# Fitting a nanobody loop into a greasy pocket ringed by charge

The target is an IscA/HesB family protein from *Desulfatitalea*, possibly one domain of a longer chain. Proteins of this family are associated with iron–sulfur cluster assembly. The binder is a nanobody of 113 residues, numbered here sequentially along the chain rather than by an antibody scheme.

Target sequence: MLNVTDAAQERIARFFDDNEIKPIRVFMASRCGGSQMALALDSIHPDDATFEFAGIQYVVDKVFLELAQPIEIDFAGEGFKVTTALPSNGGCGGCGSSESCCS

Starting nanobody: DVQLQASGGGSVQAGGSLRLSCVASQNIRHFLFMGWYRQVPGSQRERVALIDGDEIEYAGSVEGRFTISRDNAKNSIYLQMNNLKPEDSAVYYCRALALQDYWGQGTQVTVSS

The two are predicted to dock like this:
Amino acid sequence: MLNVTDAAQERIARFFDDNEIKPIRVFMASRCGGSQMALALDSIHPDDATFEFAGIQYVVDKVFLELAQPIEIDFAGEGFKVTTALPSNGGCGGCGSSESCCS
Amino acid sequence: DVQLQASGGGSVQAGGSLRLSCVASQNIRHFLFMGWYRQVPGSQRERVALIDGDEIEYAGSVEGRFTISRDNAKNSIYLQMNNLKPEDSAVYYCRALALQDYWGQGTQVTVSS
């Protein structure tokens, strides 16, 4: 399943005060040295699962959702945190060293 | 797609001043917040200054010496750094948060005693 915390919902609502309201896609992005969860504005596609919190739509590819659930979107301190059940093979945790880890 | 370009770094003697600039490729009113961070090799990146809506925060080590500001017309934020100390030497990064996190390329600040 997908959950969006109250903290995240508040910040997303604030984001849409100054931006066009569109569905938010939750996905795994390829970043420096690996993969990490990301949010972006997108449209709804036929293969998406859709969720709604406080009038804002969230979309996730159905196949990806089955692998990654439970997914949680939170906002803590310095930004959005998107957590997933998938094993961490991307991001800084896979570097083995604190140096040259991508941000 | 957002790009941030940081500039204004350089070498200066202790007690001197520098002004860092960060220009965004889009209107900065669209971000939840923007700020400046710095990193010394071998350490974690630390927050220096942050603009979150109308609120401004500074790290304790720079409060009173550094001033963050923004210019919406130029899609820019700035960091005025006064009374610089050798411990302020670091690579400085600007950051903007929307739904995604955007970072500029670093600009080196070197303060010699």

The site poses a mixed chemical problem. Its centre is nonpolar, formed by target residues Phe15, Ile24, Leu39, Ala40, Leu41, Phe75 and Phe80. Around that centre lie charged groups: target Arg11 and Arg14 are positive, while target Asp18 and Glu78 are negative. A binder must fill the greasy part and also satisfy the charges at its rim.

In the starting model, binder Leu99 in CDR3 fills the centre, with Leu32 of CDR1 beside it. Binder Asp52 forms salt bridges with target Arg11 and Arg14, binder Arg29 pairs with target Asp18, and binder Arg95 pairs with target Glu78.

Everything below, structures and outcomes alike, was computed by a structure prediction model; nobody measured binding. Each trial altered the current lead, meaning the best design up to that point.

## Trial 1: Leu99Tyr

This change put a tyrosine at the centre of CDR3. Predicted binding was much weaker than that of the starting design, which stayed the current lead. Leu99 had touched target Phe15, Ile24, Leu39, Ala40, Leu41 and Phe80. With Tyr99 the model settled on no reliable placement, so there are no new contacts to compare. A likely reason is that tyrosine is bulkier and brings a polar hydroxyl into a nonpolar space.

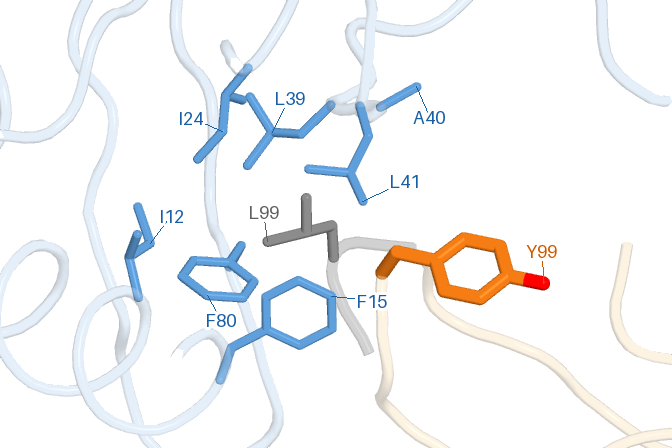
Leu99Tyr laid onto the earlier design's pose, with the old side chain in gray, the new one in orange and target residues, including Phe15, Leu39 and Phe80, in blue. The close-ups each come from a single predicted structure, whose polar contacts are dashed; the text counts only contacts that most of the models share.

## Trial 2: Leu32Tyr + Leu97Val

One change fell in CDR1 and the other in CDR3. Together they are expected to make a much weaker binder, and the starting design remained the lead. Leu32 had rested against target Arg14, Phe15 and Phe80, and Leu97 against target Phe75. The model gave no dependable arrangement for the pair. Tyrosine adds bulk and polarity where valine removes bulk, so either could have upset the fit, and the trial cannot say which did.

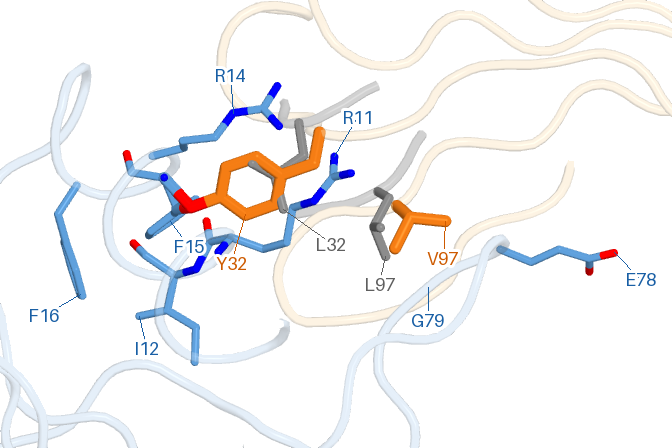
Leu32Tyr and Leu97Val near target Arg14, Phe15 and Glu78.

## Trial 3: Glu55Ser

Here a negatively charged CDR2 residue became a small, neutral one. Predicted binding was essentially unchanged, and the starting design was kept. Neither Glu55 nor Ser55 made a lasting contact with the target, which probably explains why losing the charge mattered so little.

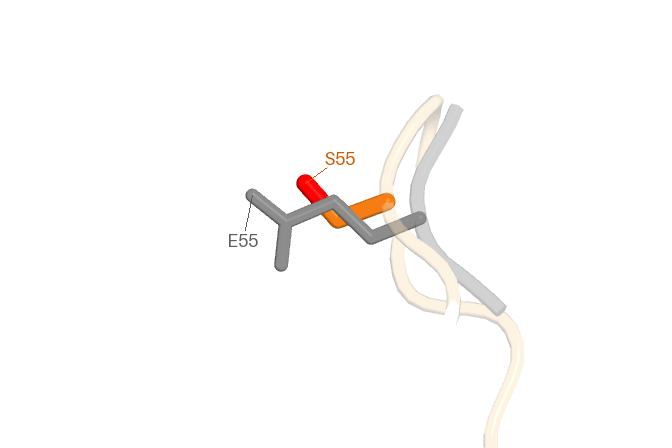
Glu55Ser in CDR2, with no target residue close enough to be drawn.

## Trial 4: Leu99Phe

This change returned to the centre of CDR3 with a side chain that is aromatic but has no hydroxyl. Predicted binding was again much weaker, and the lead did not change. The leucine's contacts with the nonpolar centre had no reliable replacement in the model. Since phenylalanine is fully nonpolar, polarity cannot be the whole story at this position; the size and shape of the ring are the likelier problem.

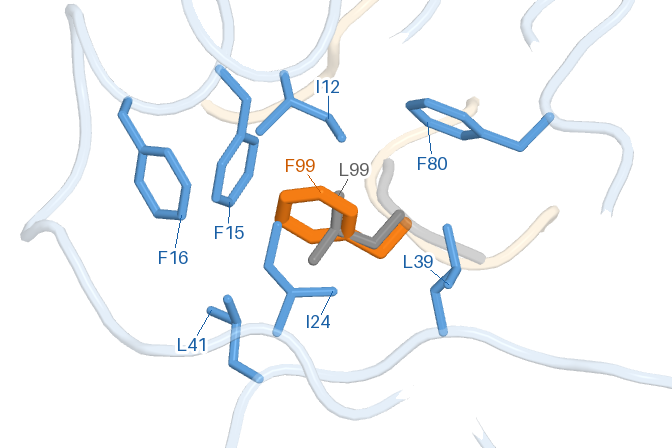
Leu99Phe beside target Phe15, Ile24, Leu39 and Phe80.

## Trial 5: Leu99Val

Valine keeps the nonpolar character of leucine but is smaller. The variant is expected to be a far weaker binder than the starting design, which was retained. Once more the model found no trustworthy placement to set against leucine's six contacts. Valine may simply be too short to fill the space.

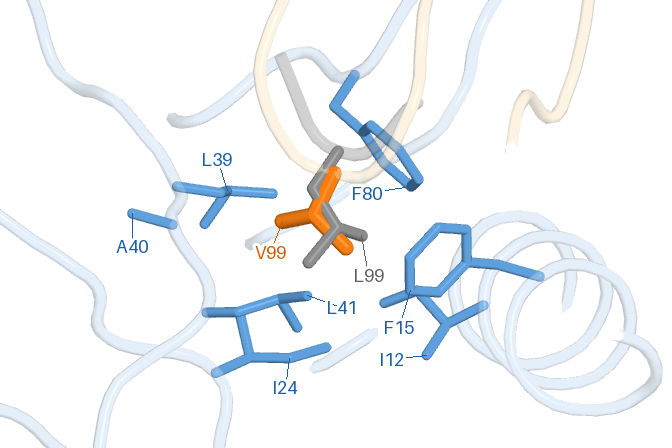
Leu99Val beside target Phe15, Ile24, Leu41 and Phe80.

## Trial 6: Leu32Asn

Asparagine is close to leucine in size but polar. This single change in CDR1 made predicted binding much weaker, and the starting design stayed in front. Leu32 had lain against target Phe15 and Phe80 and along target Arg14; the model could not place Asn32 with confidence. The probable cost is that of burying a polar amide against aromatic rings.

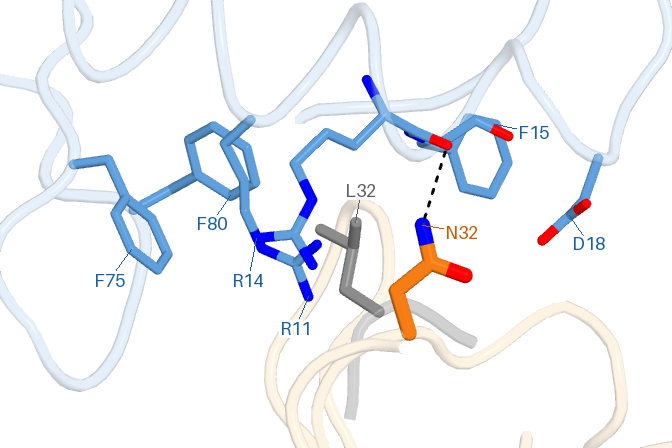
Leu32Asn near target Arg14, Phe15 and Phe80.

## Trial 7: His30Arg

This change, also in CDR1, exchanged histidine for a longer, positively charged side chain. Predicted binding was stronger, and the Arg30 design became the current lead. His30 had hydrogen-bonded through its side chain to the backbone of target Asp18, and had bonded to and rested against target Asn19. Arg30 kept the hydrogen bonds to Asn19 but not the one to Asp18. Elsewhere, binder Leu32 now reached target Arg11, while binder Tyr37 lost its contacts with target Glu78. This tally does not clearly account for the gain; a positive charge near the negative Asp18 may help, though no salt bridge between them was modelled.

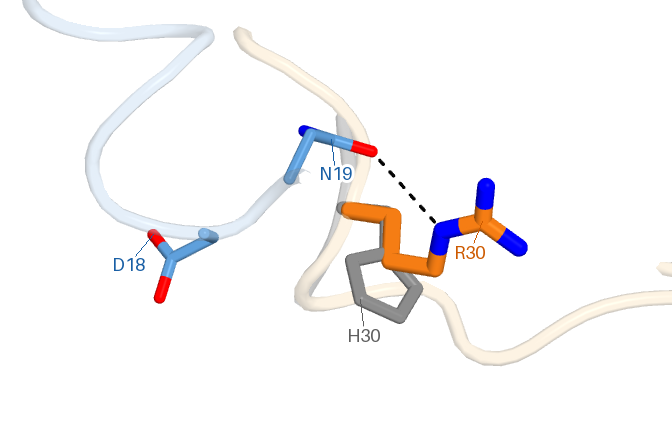
His30Arg near target Asp18 and Asn19.

## Trial 8: Glu57Lys + Ala98Gly

The first change reversed a charge in CDR2, and the second removed a methyl group from CDR3. The pair is expected to be a stronger binder than the Arg30 design, and both changes were carried forward. Residue 57 had no steady contact with the target before or after. Ala98 had pressed against target Phe15, whereas Gly98 only grazes Phe15 and Phe80. Binder Tyr37 also regained its hydrogen bond to target Glu78. Glycine may relieve crowding beside Phe15, but this trial alone cannot divide the gain between the two changes.

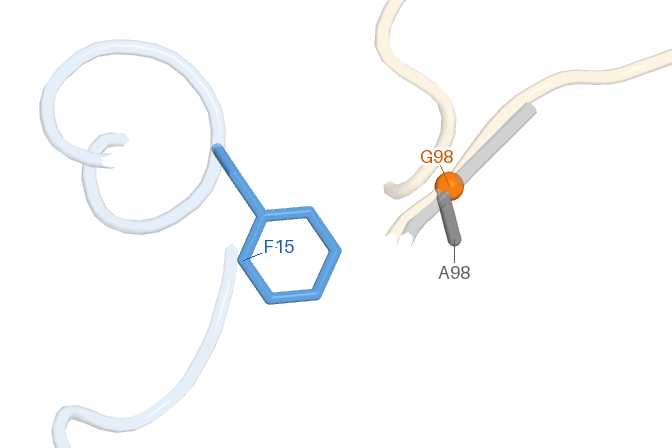
Ala98Gly beside target Phe15.

## Trial 9: Gly98Asp

Aspartate now took the place of the new glycine. Predicted binding was much weaker, so Gly98 stayed in the lead. Asp98 made fuller contact with target Phe15 than glycine had, yet binder Arg30 no longer rested against target Asn19. More contact was evidently not better here, perhaps because a charged group sits poorly against an aromatic ring.

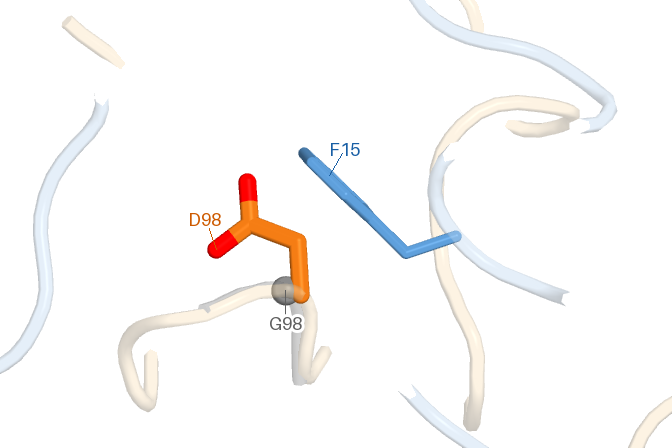
Gly98Asp beside target Phe15.

## Trial 10: Phe33Ser

This change replaced a large aromatic residue of CDR1 with a small polar one. Predicted binding was stronger, and Ser33 joined Arg30, Lys57 and Gly98 in the current lead. Phe33 had lain against target Glu78; Ser33 made no steady contact at all. The likely reason is that a nonpolar ring was a poor partner for a charged carboxylate, so giving up that contact cost little.

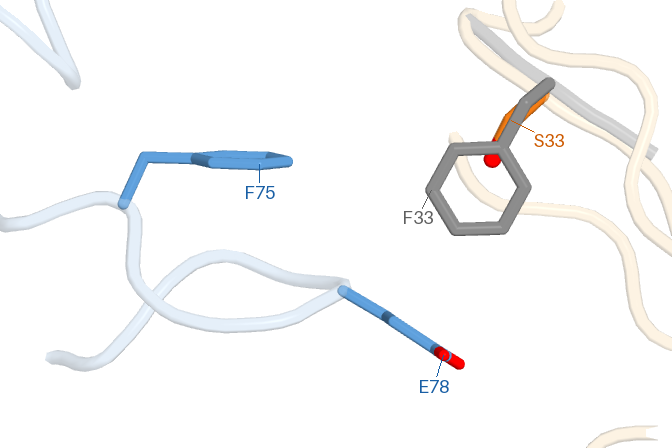
Phe33Ser near target Phe75 and Glu78.

## Trial 11: Gly98Ser + Leu99Ile

Two neighbouring CDR3 residues changed at once. Predicted binding was weaker, though the drop was smaller than in the earlier trials at either position, and the lead was kept. Ser98 grazed target Phe15 and Phe80 much as glycine had. Ile99 held most of leucine's contacts but lost target Leu41, and binder Gln100 lost its side-chain hydrogen bond to the backbone of target Leu39. Isoleucine's different branching may fit less well, but the serine could share the blame.

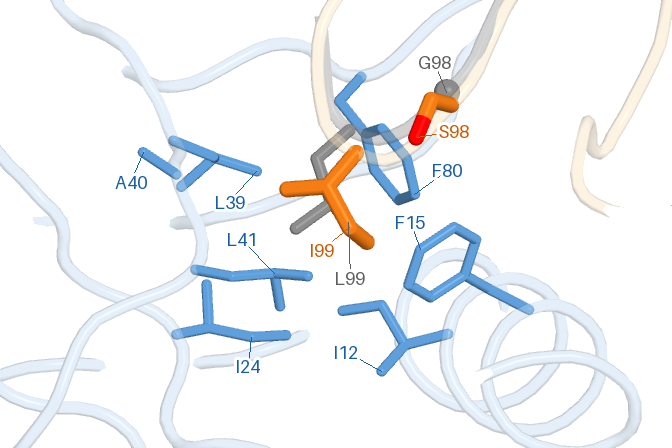
Leu99Ile and Gly98Ser beside target Phe15, Leu39, Leu41 and Phe80.

## Trial 12: Leu99Ala

Alanine cut the central side chain down to a single methyl group. The variant is expected to be a much weaker binder, and Leu99 was retained. The model offered no firm placement for Ala99 in place of leucine's contacts with the nonpolar centre. So small a side chain probably leaves much of that space empty.

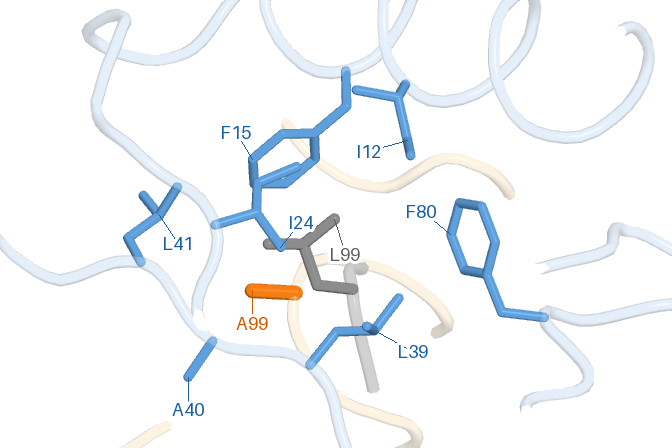
Leu99Ala laid onto the earlier design's pose, with target Phe15, Ile24, Leu39 and Phe80.

## Trial 13: Gly98Asp, with Ser33 in place

The aspartate change was tried again, now on a lead that carried Ser33. Predicted binding was once more much weaker, and the lead stood. The contacts shifted as before: Asp98 leaned on target Phe15, and binder Arg30 lost its packing against target Asn19. The penalty therefore does not depend on whether residue 33 is phenylalanine or serine, which fits the idea that a charge is unwelcome beside Phe15.

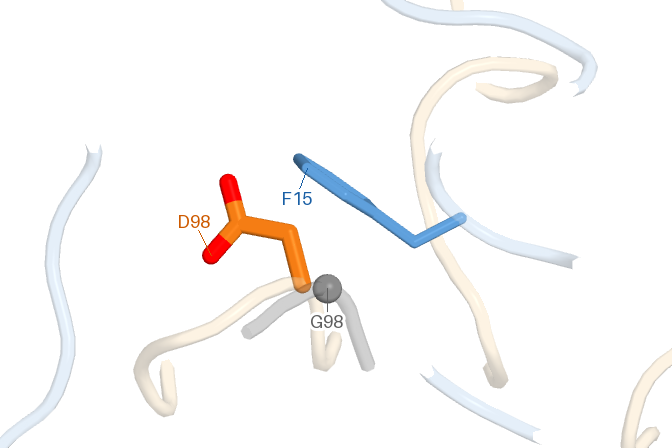
Gly98Asp beside target Phe15, in the design carrying Ser33.

## Trial 14: Lys57Glu

This change put the original glutamate back in CDR2. Predicted binding was about the same, and the lead kept Lys57. Neither side chain had a steady contact with the target, so even a full reversal of charge had little to act on. By inference, most of the gain in Trial 8 came from Ala98Gly, although this test was made in a later design.

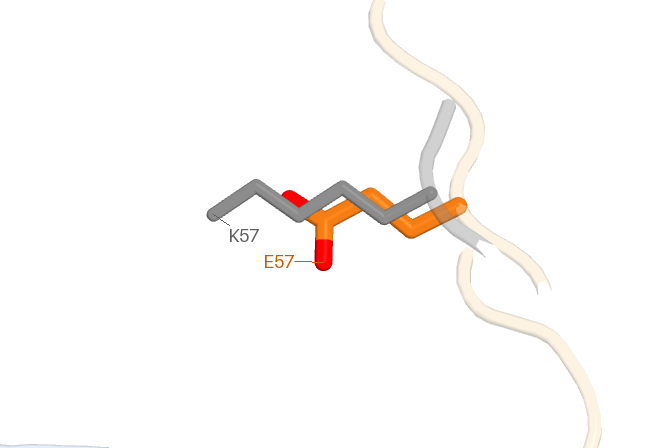
Lys57Glu in CDR2, with no target residue close enough to be drawn.

## Trial 15: Leu32Met + Asp52Glu

Both changes were conservative: one nonpolar side chain for another, and one carboxylate for a longer one. Even so, predicted binding was much weaker, and the lead was unchanged. Leu32 had touched target Arg11, Arg14, Phe15 and Phe80, while Asp52 had formed salt bridges with the same two arginines. No confident arrangement emerged for the new pair. Charge and polarity were broadly preserved, so the fault may lie in side-chain length or shape, at one position or both.

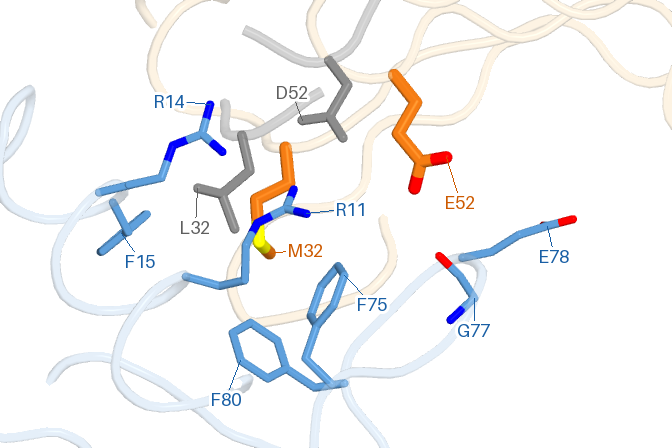
Leu32Met and Asp52Glu near target Arg11, Arg14, Phe15 and Phe80.

## Trial 16: Gly98His

Histidine brought a polar ring to the glycine position. It is expected to be a far weaker binder, and Gly98 held its place. On paper the contacts improved: His98 lay against target Phe15 and hydrogen-bonded to target Asn19. Those additions did not pay, which suggests that bulk itself is a burden at this point in the loop.

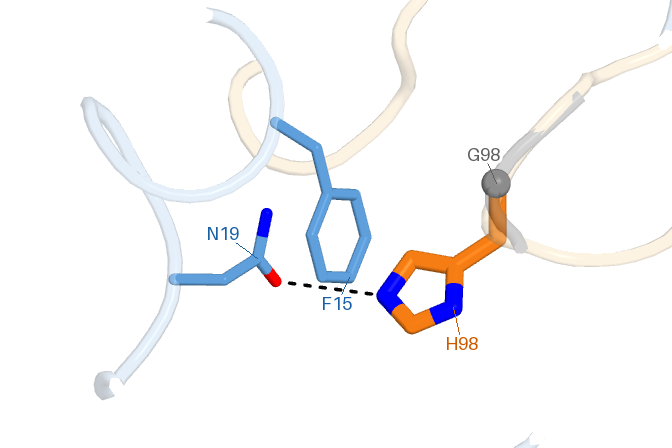
Gly98His near target Phe15 and Asn19.

## Trial 17: Arg29Lys

This CDR1 change kept the positive charge and altered the group that carries it. Predicted binding was about the same, and the lead kept Arg29. In the current lead Arg29 only brushed target Asp18, without the salt bridge of the starting model, and Lys29 did likewise. Binder Gln100 gained a hydrogen bond to target Arg31, with no visible benefit. With the charge preserved and the contact so light, a neutral result is unsurprising.

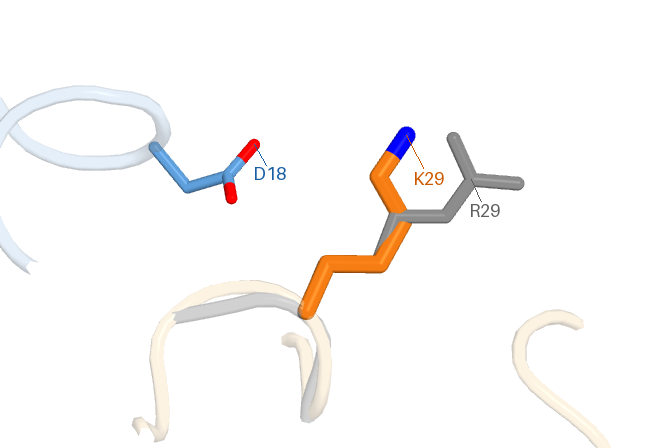
Arg29Lys near target Asp18.

## Trial 18: Gly98Pro + Gln100Arg

These changes placed a rigid residue and a charged one on either side of Leu99. Predicted binding was much weaker, and the lead remained. Gly98 had made only marginal contact with target Phe15 and Phe80, while Gln100 had hydrogen-bonded through its side chain to the backbone of target Leu39. The model reached no reliable arrangement for the new pair. Proline may have stiffened a loop that needs freedom, but the arginine could equally be at fault.

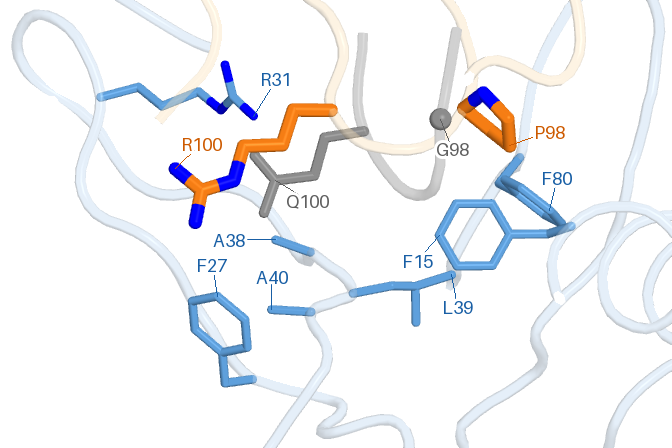
Gln100Arg and Gly98Pro laid onto the earlier design's pose, with target Phe15, Arg31, Leu39 and Phe80.

## Trial 19: Leu99Met

Methionine is nonpolar and near leucine in size, but unbranched and more flexible. Predicted binding was weaker, though not drastically so, and Leu99 was kept. Met99 still touched target Phe15, Ile24, Leu39, Leu41 and Phe80, losing only Ala40. The modest loss of contact fits a slightly poorer match in shape.

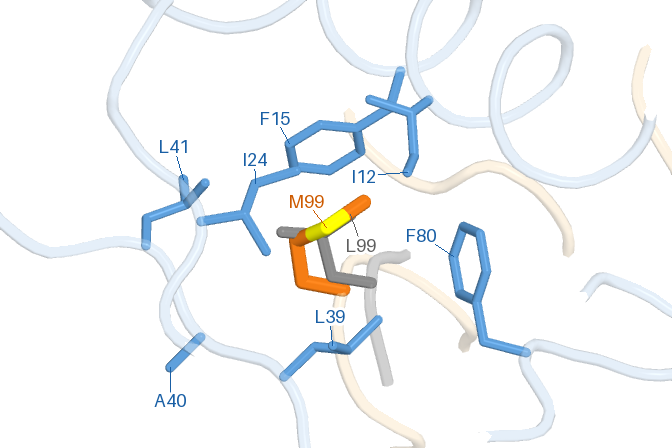
Leu99Met beside target Phe15, Ile24, Leu39, Ala40 and Phe80.

## The best design overall

The best design was the lead set in Trial 10, which carries His30Arg, Phe33Ser, Glu57Lys and Ala98Gly. It is expected to be a much stronger binder than the starting nanobody, and its modelled interface is confident.

Final nanobody: DVQLQASGGGSVQAGGSLRLSCVASQNIRRFLSMGWYRQVPGSQRERVALIDGDEIKYAGSVEGRFTISRDNAKNSIYLQMNNLKPEDSAVYYCRALGLQDYWGQGTQVTVSS

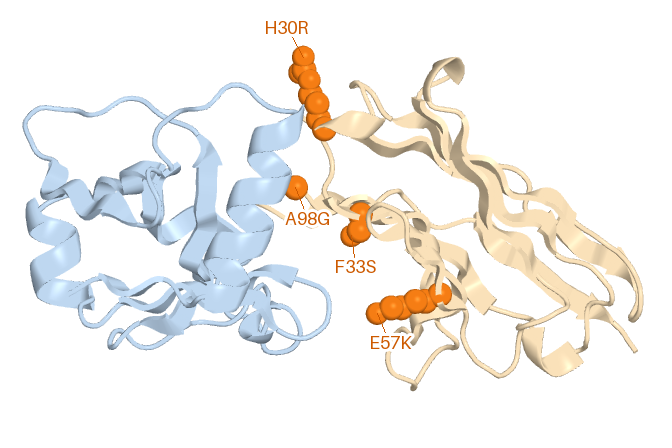
The whole final complex, with the target in pale blue, the nanobody in pale orange and the side chains that differ from the start as orange spheres.

## What this target wants from a binder

The predictions favor a leucine at binder position 99, set among target Phe15, Ile24, Leu39, Ala40, Leu41 and Phe80. Aromatic rings and the shorter valine and alanine fared much worse there. Methionine lost less, as did isoleucine, though isoleucine was tested only alongside Ser98. Being nonpolar is not enough; size and shape count too.

Position 32 also favors leucine, against target Phe15 and Phe80 and the two arginines. Polar asparagine failed there on its own, while the evidence against tyrosine and methionine comes from paired changes.

Position 98 favors almost no side chain. Aspartate and histidine touched the target more than glycine did, yet were predicted to bind much more weakly, a warning against counting contacts as a measure of quality. Serine and proline also fared worse, but only in pairs.

At the rim, the predictions favor arginine at position 30, beside target Asp18 and Asn19, and serine rather than phenylalanine at position 33, near target Glu78. That glutamate is better served in the final model by the positive charges of binder Arg95 and Arg47 and by a hydrogen bond from Tyr37. Binder Asp52 answers target Arg11 and Arg14, and Gln100 holds the backbone of target Leu39. These partnerships look worth keeping, though none was tested by a change of its own.

Positions 55 and 57, which lack steady contacts, tolerated changes of charge, and position 29 accepted lysine for arginine. Such places offer freedom to adjust other properties, but little predicted gain in binding.